A nanobody against single-stranded DNA-binding protein

The nanobody covered a surface of single-stranded DNA-binding protein formed by the N-terminal strand, several other strands and nearby loops, where hydrophobic side chains lay among charged ones. It made contact mostly through its third complementarity-determining region (CDR3). All structures and binding outcomes described here were computed, and none was measured.

Target sequence: MEMIARVTIRGAKTWVGNMDGKQLDTGKIYTDVELRGEDSKGTCTQELKCESSAVVKAIIHNPFPFIAEVSMVETSNGKDKGGQKVVTSIKPLQRAEAEPKKA

Starting nanobody: QVQLVESGGGLVQAGGSLRLSCAASGSFSRIVEMGWYRQAPGKERELVAAINDGGNTEYADSVKGRFTISRDNAKNTVYLQMNSLKPEDTAVYYCNFGLEDEIGGGVLEIEYWGKGTPVTVSS

Predicted structure:
């Protein structure tokens, strides 16, 4: 099942290396989410795990922030949260301007 | 985990009717929008009909007056009643749900797509 979201990406990071003989390959993006609750308003930035560093490397050279369409899958074996969403691809849509946006 | 279950497709004669159903189950905060898209061979996927949280509907011009979208909020199900079917309506029909999912301290709207239900209208 395909999951797609349109997000403002505020940042990204990746790590590929060897630690104690183990290969590590990670990617993460930072996106705005809407605050919800009786006394809540606005957005905050949350971390989303990427499938690998390659997902981030494909978009790391964009000017940040930018708006993108992200494709995701959900693992059936997600810890602590009843499923974990993992970003599999990122398609930049339009350069986000460097001003605050309402979600 | 969210699941979408589509049903109601098949083969029908021109002028006939079909009713498509798509039910969402699993963990999500809220349904924001539900809809139907279709894709005929060699063509791009196009919107057929959508219904939002407030009950407002949108239809493609080619189906207005013939198709009706409706919902059952208690069952998290969207329906497409397709009347006066034409051979041009032949396509794979996909249900689409916009759901608000909790991510960290907030929510994100995520679009979920069904597997697709083939509809064939013979002349």
């Amino acid at each position: 099942m395909e999951m797609i979201a349109r997000v403002t990406i505020r940042g990204a990071k990746t790590w590929v290396g060897n630690m104690d003989g183990k290969q590590l390959d990670t990617g993460k993006i930072y996106t705005d989410v809407e605050l919800r609750g009786e006394d809540s308003k606005g957005t905050c930035t949350q971390e989303l795990k990427c499938e690998s560093s390659a997902v981030v490397k494909a978009i790391i050279h964009n000017p940040f922030p930018f708006i993108a369409e992200v494709s995701m899958v959900e693992t059936s074996n997600g810890k602590d949260k009843g499923g974990q969403k993992v970003v599999t691809s990122i398609k930049p849509l339009q350069r986000a301007e460097a001003e605050p946006k309402k979600a | 985990q969210v699941q979408l279950v589509e049903s109601g497709g098949g083969l029908v004669q021109a002028g006939g009717s079909l009713r498509l159903s798509c039910a969402a189950s699993g963990s999500f905060s809220r349904i924001v929008e539900m809809g139907w898209y279709r894709q005929a061979p060699g063509k791009e996927r196009e919107l057929v009909a959508a219904i939002n949280d407030g009950g407002n509907t949108e239809y493609a011009d080619s189906v207005k007056g013939r198709f009706t979208i409706s919902r059952d909020n208690a069952k998290n199900t969207v329906y497409l009643q397709m009347n006066s079917l034409k051979p041009e309506d032949t396509a794979v029909y996909y249900c689409n749900f916009g759901l608000e999912d909790e991510i960290g301290g907030g929510v994100l709207e995520i679009e979920y797509w069904g597997k697709g239900t083939p509809v064939t209208v013979s002349s």

Residues are numbered sequentially along each chain, without an antibody numbering scheme. Every mutant was made from, and compared with, the best design so far, called the reference. The starting nanobody was the first reference.

1. The first mutant had leucine in place of both Val107 and Ile110 in CDR3. Val107 had formed a backbone hydrogen bond with target Glu34 and rested against Arg36, while Ile110 had packed on target Met3, Met72 and Lys85. Predicted affinity fell sharply, and no reliable binding geometry emerged. Both original residues branch at the β-carbon, which suits an extended backbone, so leucine may have fitted poorly at either site.

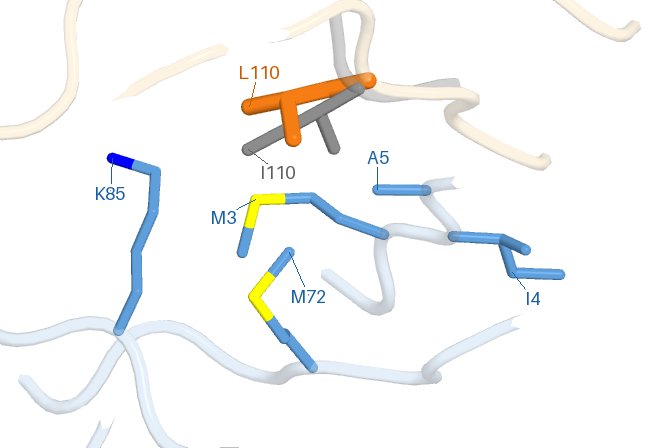
Leucine in place of Ile110 near target Met3, Met72 and Lys85, with the old side chain gray, the new one orange and target residues blue. Throughout, dashed lines are the polar contacts of just the one model drawn; the text follows the consensus of the predictions, so the two can differ.

2. Valine was introduced in place of both Ile103 and Gly104 in CDR3. The isoleucine had lain against target Val33 and Leu48, and the glycine had grazed Gln46. This mutant scored below the reference and could not be placed with confidence. Shortened hydrophobic reach or a stiffer loop could have been responsible.

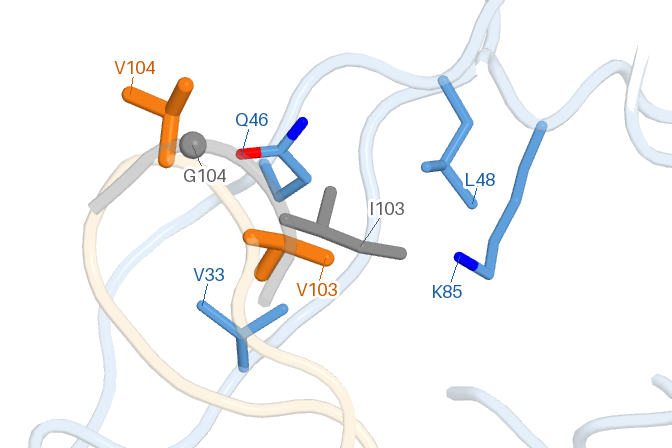
Valine in place of Ile103 and Gly104, with target Val33, Gln46, Leu48 and Lys85.

3. Methionine in place of Val107 altered only the residue that bonded to the backbone of target Glu34 and leaned on Arg36. The mutation was predicted to be harmful, leaving the binding mode uncertain. Since methionine is also hydrophobic, the site probably depended on valine's compact, branched shape as well.

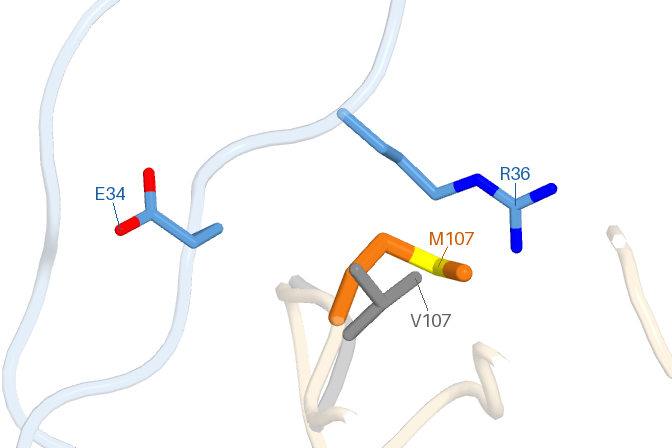
Methionine in place of Val107, beside target Glu34 and Arg36.

4. Asparagine in place of Gly104 was combined with glycine in place of Glu111, also in CDR3. Gly104 had only brushed target Gln46, whereas Glu111 had shared a backbone hydrogen bond with target Ile4. The modelled interface deteriorated, with no dependable placement. Glycine can make the same bond, but its flexibility may have loosened the pairing; the asparagine may also have contributed.

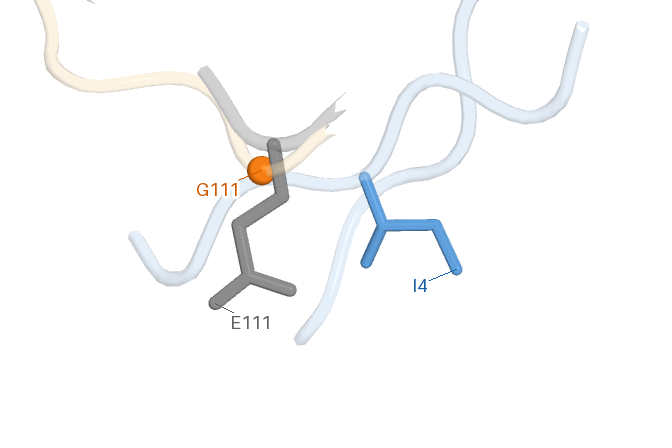
Glycine in place of Glu111, beside target Ile4.

5. The next mutant carried proline in place of Leu108, a CDR3 residue packed against Ala5 and Val7 on the target's first strand. It was predicted to destabilize the complex severely, and its position on the target was unresolved. Proline has less reach than leucine and restricts the backbone, which probably disrupted this extended stretch.

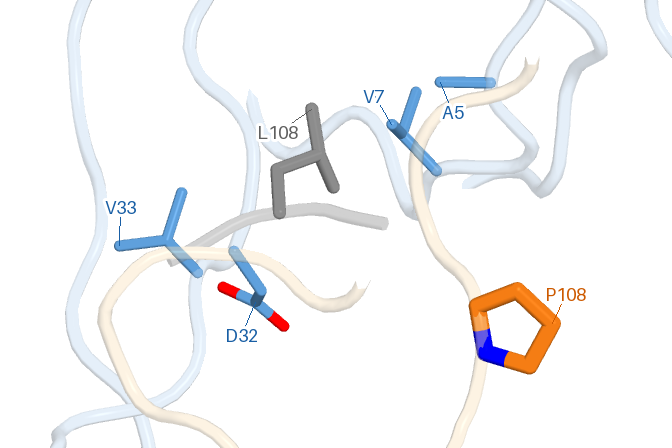
Proline in place of Leu108, laid onto the reference pose near target Ala5 and Val7.

6. Histidine in place of Asp101 was paired with proline in place of Gly105, both in CDR3. The aspartate had packed on target Lys85 and formed a salt bridge with it, while the glycine had skimmed target Leu35 and Gln46. Predicted affinity rose, and this mutant became the reference. His101 still lay against Lys85, without the salt bridge, and Pro105 now packed on Leu35, Cys44 and Gln46. Framework Val2 lost contact with target Met1. The proline ring plausibly added nonpolar contact and steadied the loop, although neither mutation was tested alone.

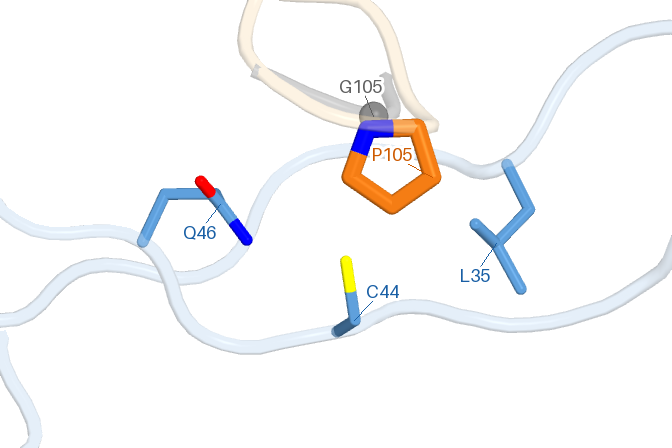
Proline in place of Gly105, with target Leu35, Cys44 and Gln46.

7. Valine in place of Gly104 was tried again, now with glycine in place of Glu109 in CDR3. The old residues had made only glancing contact with target Gln46 and Ala5, respectively. The mutant scored far below the reference and yielded no trustworthy complex. Such light contacts did not explain the loss, which may have arisen from altered loop conformation.

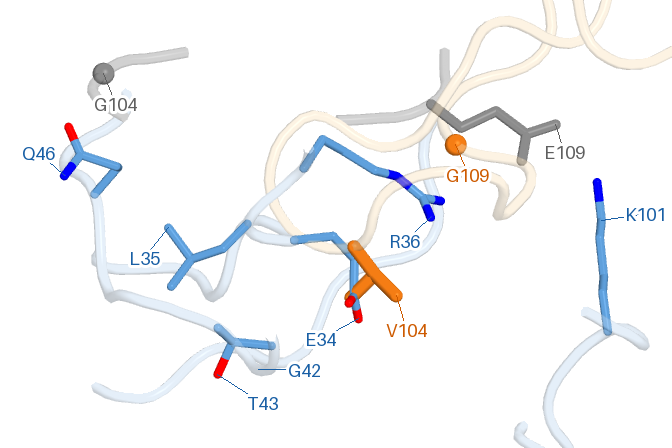
Glycine in place of Glu109 and valine in place of Gly104, laid onto the reference pose near target Glu34, Arg36 and Gln46.

8. Serine was put in place of Glu111, which in the current reference made both the backbone bond to target Ile4 and a salt bridge with target Lys101. The modelled interface improved, and the serine was carried forward in a new reference. Ser111 kept the backbone bond but gave up the salt bridge. The contacts alone did not explain the gain, though a shorter, neutral side chain may have been easier to accommodate.

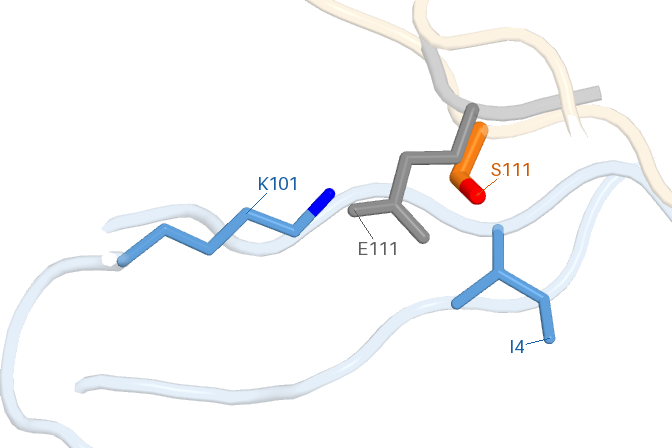
Serine in place of Glu111, with target Ile4 and Lys101.

9. Methionine in place of Tyr112 removed a ring at the end of CDR3 that had covered target Met1 and Met3. Predicted affinity fell. Of these partners, Met112 kept only Met3. Binder Gln1, Leu4 and Glu33 lost their respective contacts with target Glu74, Met1 and Lys101. New packing by binder Val2 and Leu108, and a backbone bond from Pro105 to target Arg36, did not compensate. The broad ring had probably helped seat the target's N-terminus.

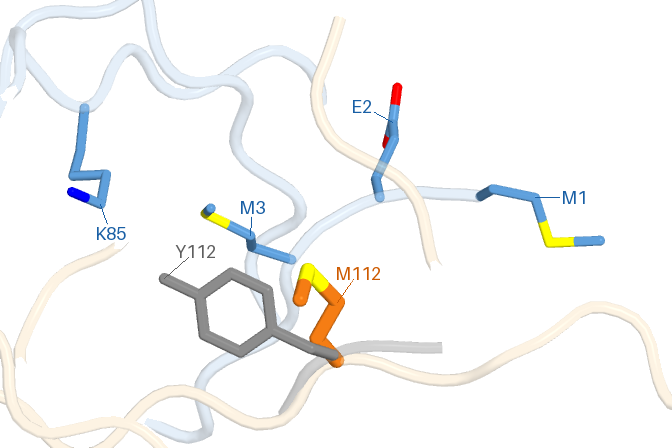
Methionine in place of Tyr112, near target Met1 and Met3.

10. Glycine in place of Ser111 removed the side chain from the residue bonded to the backbone of target Ile4. The mutation was predicted to be very harmful, and no credible binding mode remained. Both glutamate and serine had supported the pairing, suggesting that glycine left the backbone too flexible to hold it.

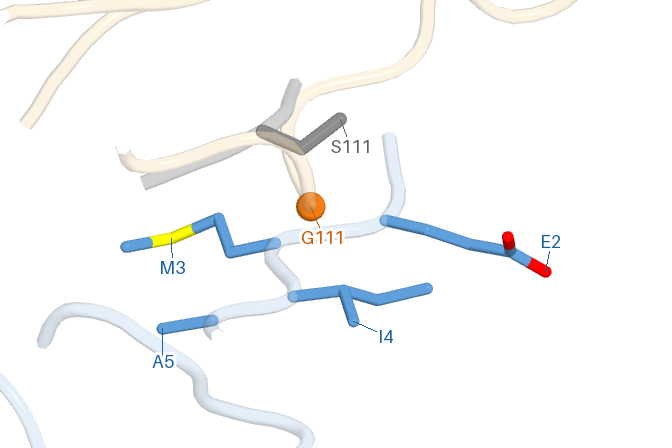
Glycine in place of Ser111, laid onto the reference pose along target Glu2 to Ala5.

11. Isoleucine in place of Asn52 in CDR2 accompanied tyrosine in place of Gly106 in CDR3. Asn52 had just reached target Ala103, and Gly106 had lain lightly along target Val33 to Arg36. The modelled interface deteriorated greatly, and the nanobody could not be positioned reliably. A bulky ring may have lacked room so near that strand, but an effect of the isoleucine could not be excluded.

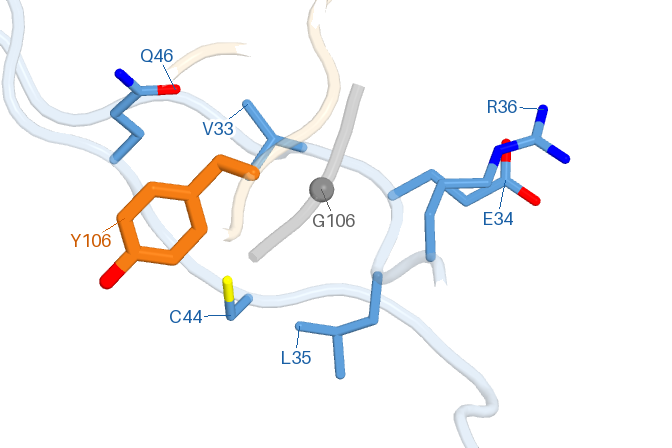
Tyrosine in place of Gly106, alongside target Val33 to Arg36.

12. This mutant had threonine in place of Ser111, the backbone partner of target Ile4, and glutamine in place of Tyr112, which packed on target Met1 and Met3. Predicted affinity dropped steeply, without a well-defined complex. Exchanging an aromatic ring for a polar amide beside the methionines seemed the likelier cause, although the mutations were not separated.

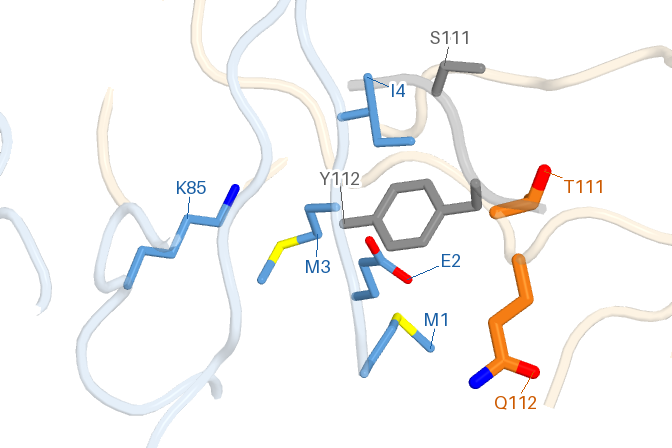
Threonine in place of Ser111 and glutamine in place of Tyr112, along target Met1 to Ile4.

13. Glutamine in place of Glu33 in CDR1 was combined with tryptophan in place of Ile103. In the reference, Glu33 formed a salt bridge with target Lys101, and Ile103 packed on target Val33 and Gln46. The pair was predicted to be strongly destabilizing and gave no convincing arrangement. Loss of the charge, crowding by the large indole, or both may have been responsible.

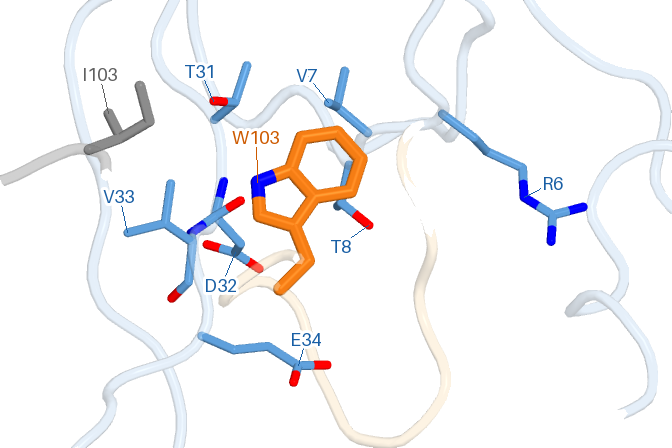
Tryptophan in place of Ile103, laid onto the reference pose near target Val7, Asp32 and Val33.

14. Threonine in place of Ile103 put a smaller, polar side chain at the contact with target Val33 and Gln46. The mutant scored far below the reference. Thr103 retained Gln46 but lost Val33; binder Pro105 also left target Leu35, and the bridge from binder Glu33 to target Lys101 broke. Isoleucine's length and hydrophobicity had probably anchored this part of the loop.

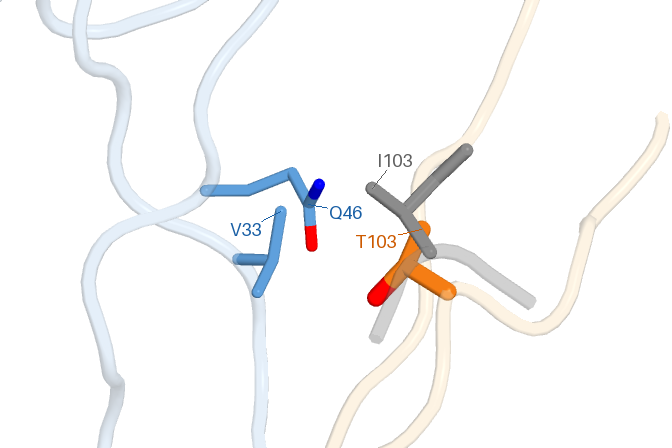
Threonine in place of Ile103, with target Val33 and Gln46.

15. Valine in place of Ser111 brought a branched, nonpolar side chain to the backbone pairing with target Ile4. The mutation was predicted to be harmless but brought no clear gain, so serine was retained. Val111 preserved the hydrogen bond. The serine hydroxyl thus appeared dispensable, consistent with a site that worked mainly through its backbone.

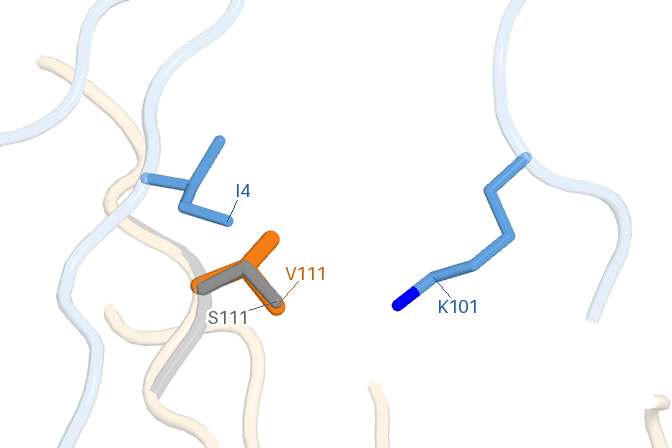
Valine in place of Ser111, with target Ile4 and Lys101.

16. Threonine was placed at the position of Val107, which in this reference packed on target Glu34 and Arg36 besides bonding to the Glu34 backbone. The modelled interface deteriorated markedly. Thr107 kept the bond and the Arg36 contact but no longer packed on Glu34. Target Arg36 exchanged binder Glu100 for Glu102 as its salt-bridge partner and separated from the like-charged binder Arg30. Binder Arg45 gained a bridge to target Glu2, while binder Glu33 lost its own. Because threonine nearly matches valine in shape, its polarity was the probable cause.

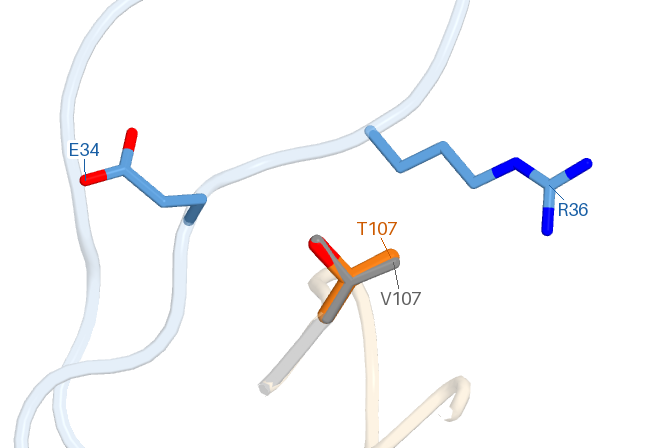
Threonine in place of Val107, beside target Glu34 and Arg36.

17. Glutamine in place of Val107, next to target Glu34 and Arg36, was paired with leucine in place of Tyr112, over target Met1 and Met3. Predicted affinity fell a long way. Gln107 kept the backbone bond and the Arg36 contact but lost the packing on Glu34, and Leu112 held only Met1. Binder Glu102 gained a bridge to Arg36 and Ile103 reached target Leu48, but binder Gln1 and Glu33 lost their partners. Reduced nonpolar packing at either mutated site could have accounted for the decline.

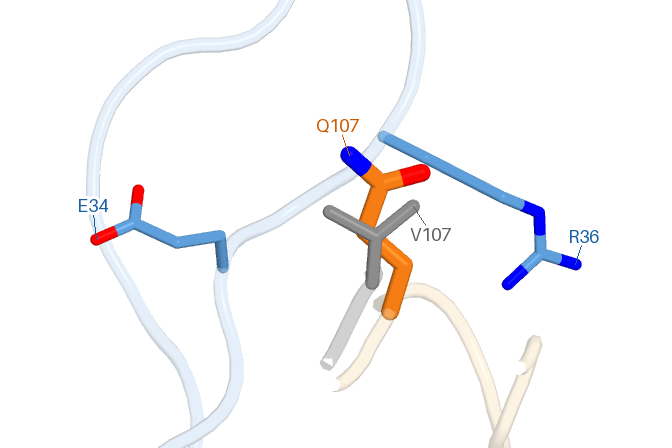
Glutamine in place of Val107, beside target Glu34 and Arg36.

18. Aspartate in place of Glu33 shortened the salt-bridge partner of target Lys101, and histidine in place of Tyr112 shrank the ring against target Met1 and Met3. The mutant scored far below the reference, with no reliable placement. Aspartate may have fallen short of the lysine, or the more polar ring may have suited the methionines poorly.

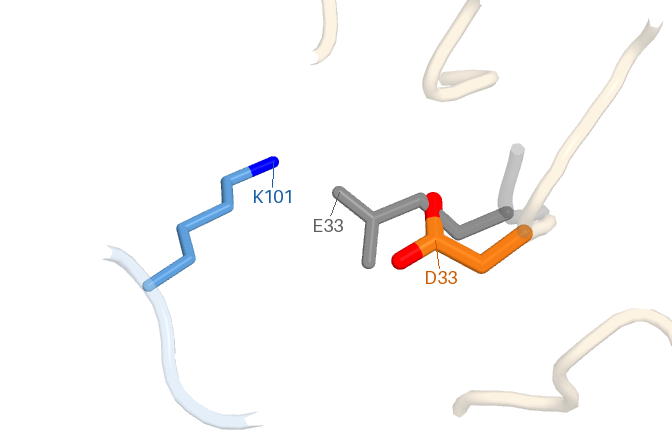
Aspartate in place of Glu33, laid onto the reference pose near target Lys101.

The best design overall was mutant 8, with histidine in place of Asp101, proline in place of Gly105 and serine in place of Glu111. It scored far above the starting nanobody, and its interface was predicted with moderate confidence.

Final nanobody: QVQLVESGGGLVQAGGSLRLSCAASGSFSRIVEMGWYRQAPGKERELVAAINDGGNTEYADSVKGRFTISRDNAKNTVYLQMNSLKPEDTAVYYCNFGLEHEIGPGVLEISYWGKGTPVTVSS

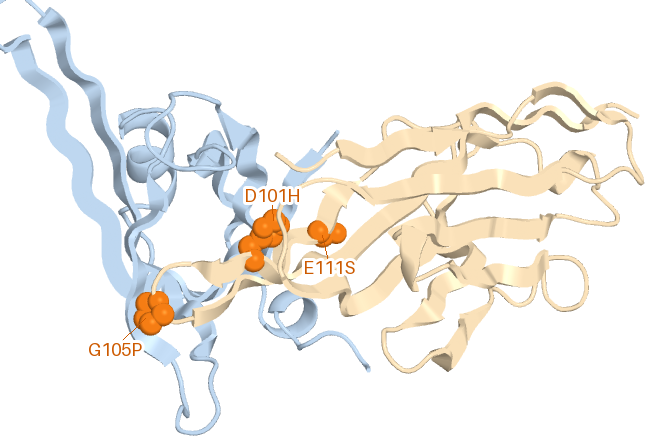
The final complex, with the target pale blue, the binder pale orange and side chains that differ from the start shown as orange spheres.

The predictions favored a binder that paired its backbone with the target's strands, through Val107 to target Glu34, Ser111 to Ile4 and framework Trp113 to Glu2. Position 111 did best with a small side chain, serine or valine. Nonpolar packing surrounded these bonds: Ile103 on target Val33, a compact Val107 against Glu34 and Arg36, Leu108 on Val7, Ile110 on Met3, Met72 and Lys85, and the Tyr112 ring across Met1 and Met3. Proline at 105, against target Leu35, Cys44 and Gln46, was favored together with histidine at 101.

Salt bridges were a less dependable guide, since both gains in predicted affinity involved surrendering one, although the best design had bridges from binder Glu33 to target Lys101 and from Glu100 to Arg36. The predictions argued against polar residues at 103 and 107, a longer side chain at 107, proline at 108, glycine at 111 and loss of the tyrosine at 112. They also favored leaving Gly104 and Gly106 intact, though these, like Glu33 and Ile110, were changed only alongside other residues.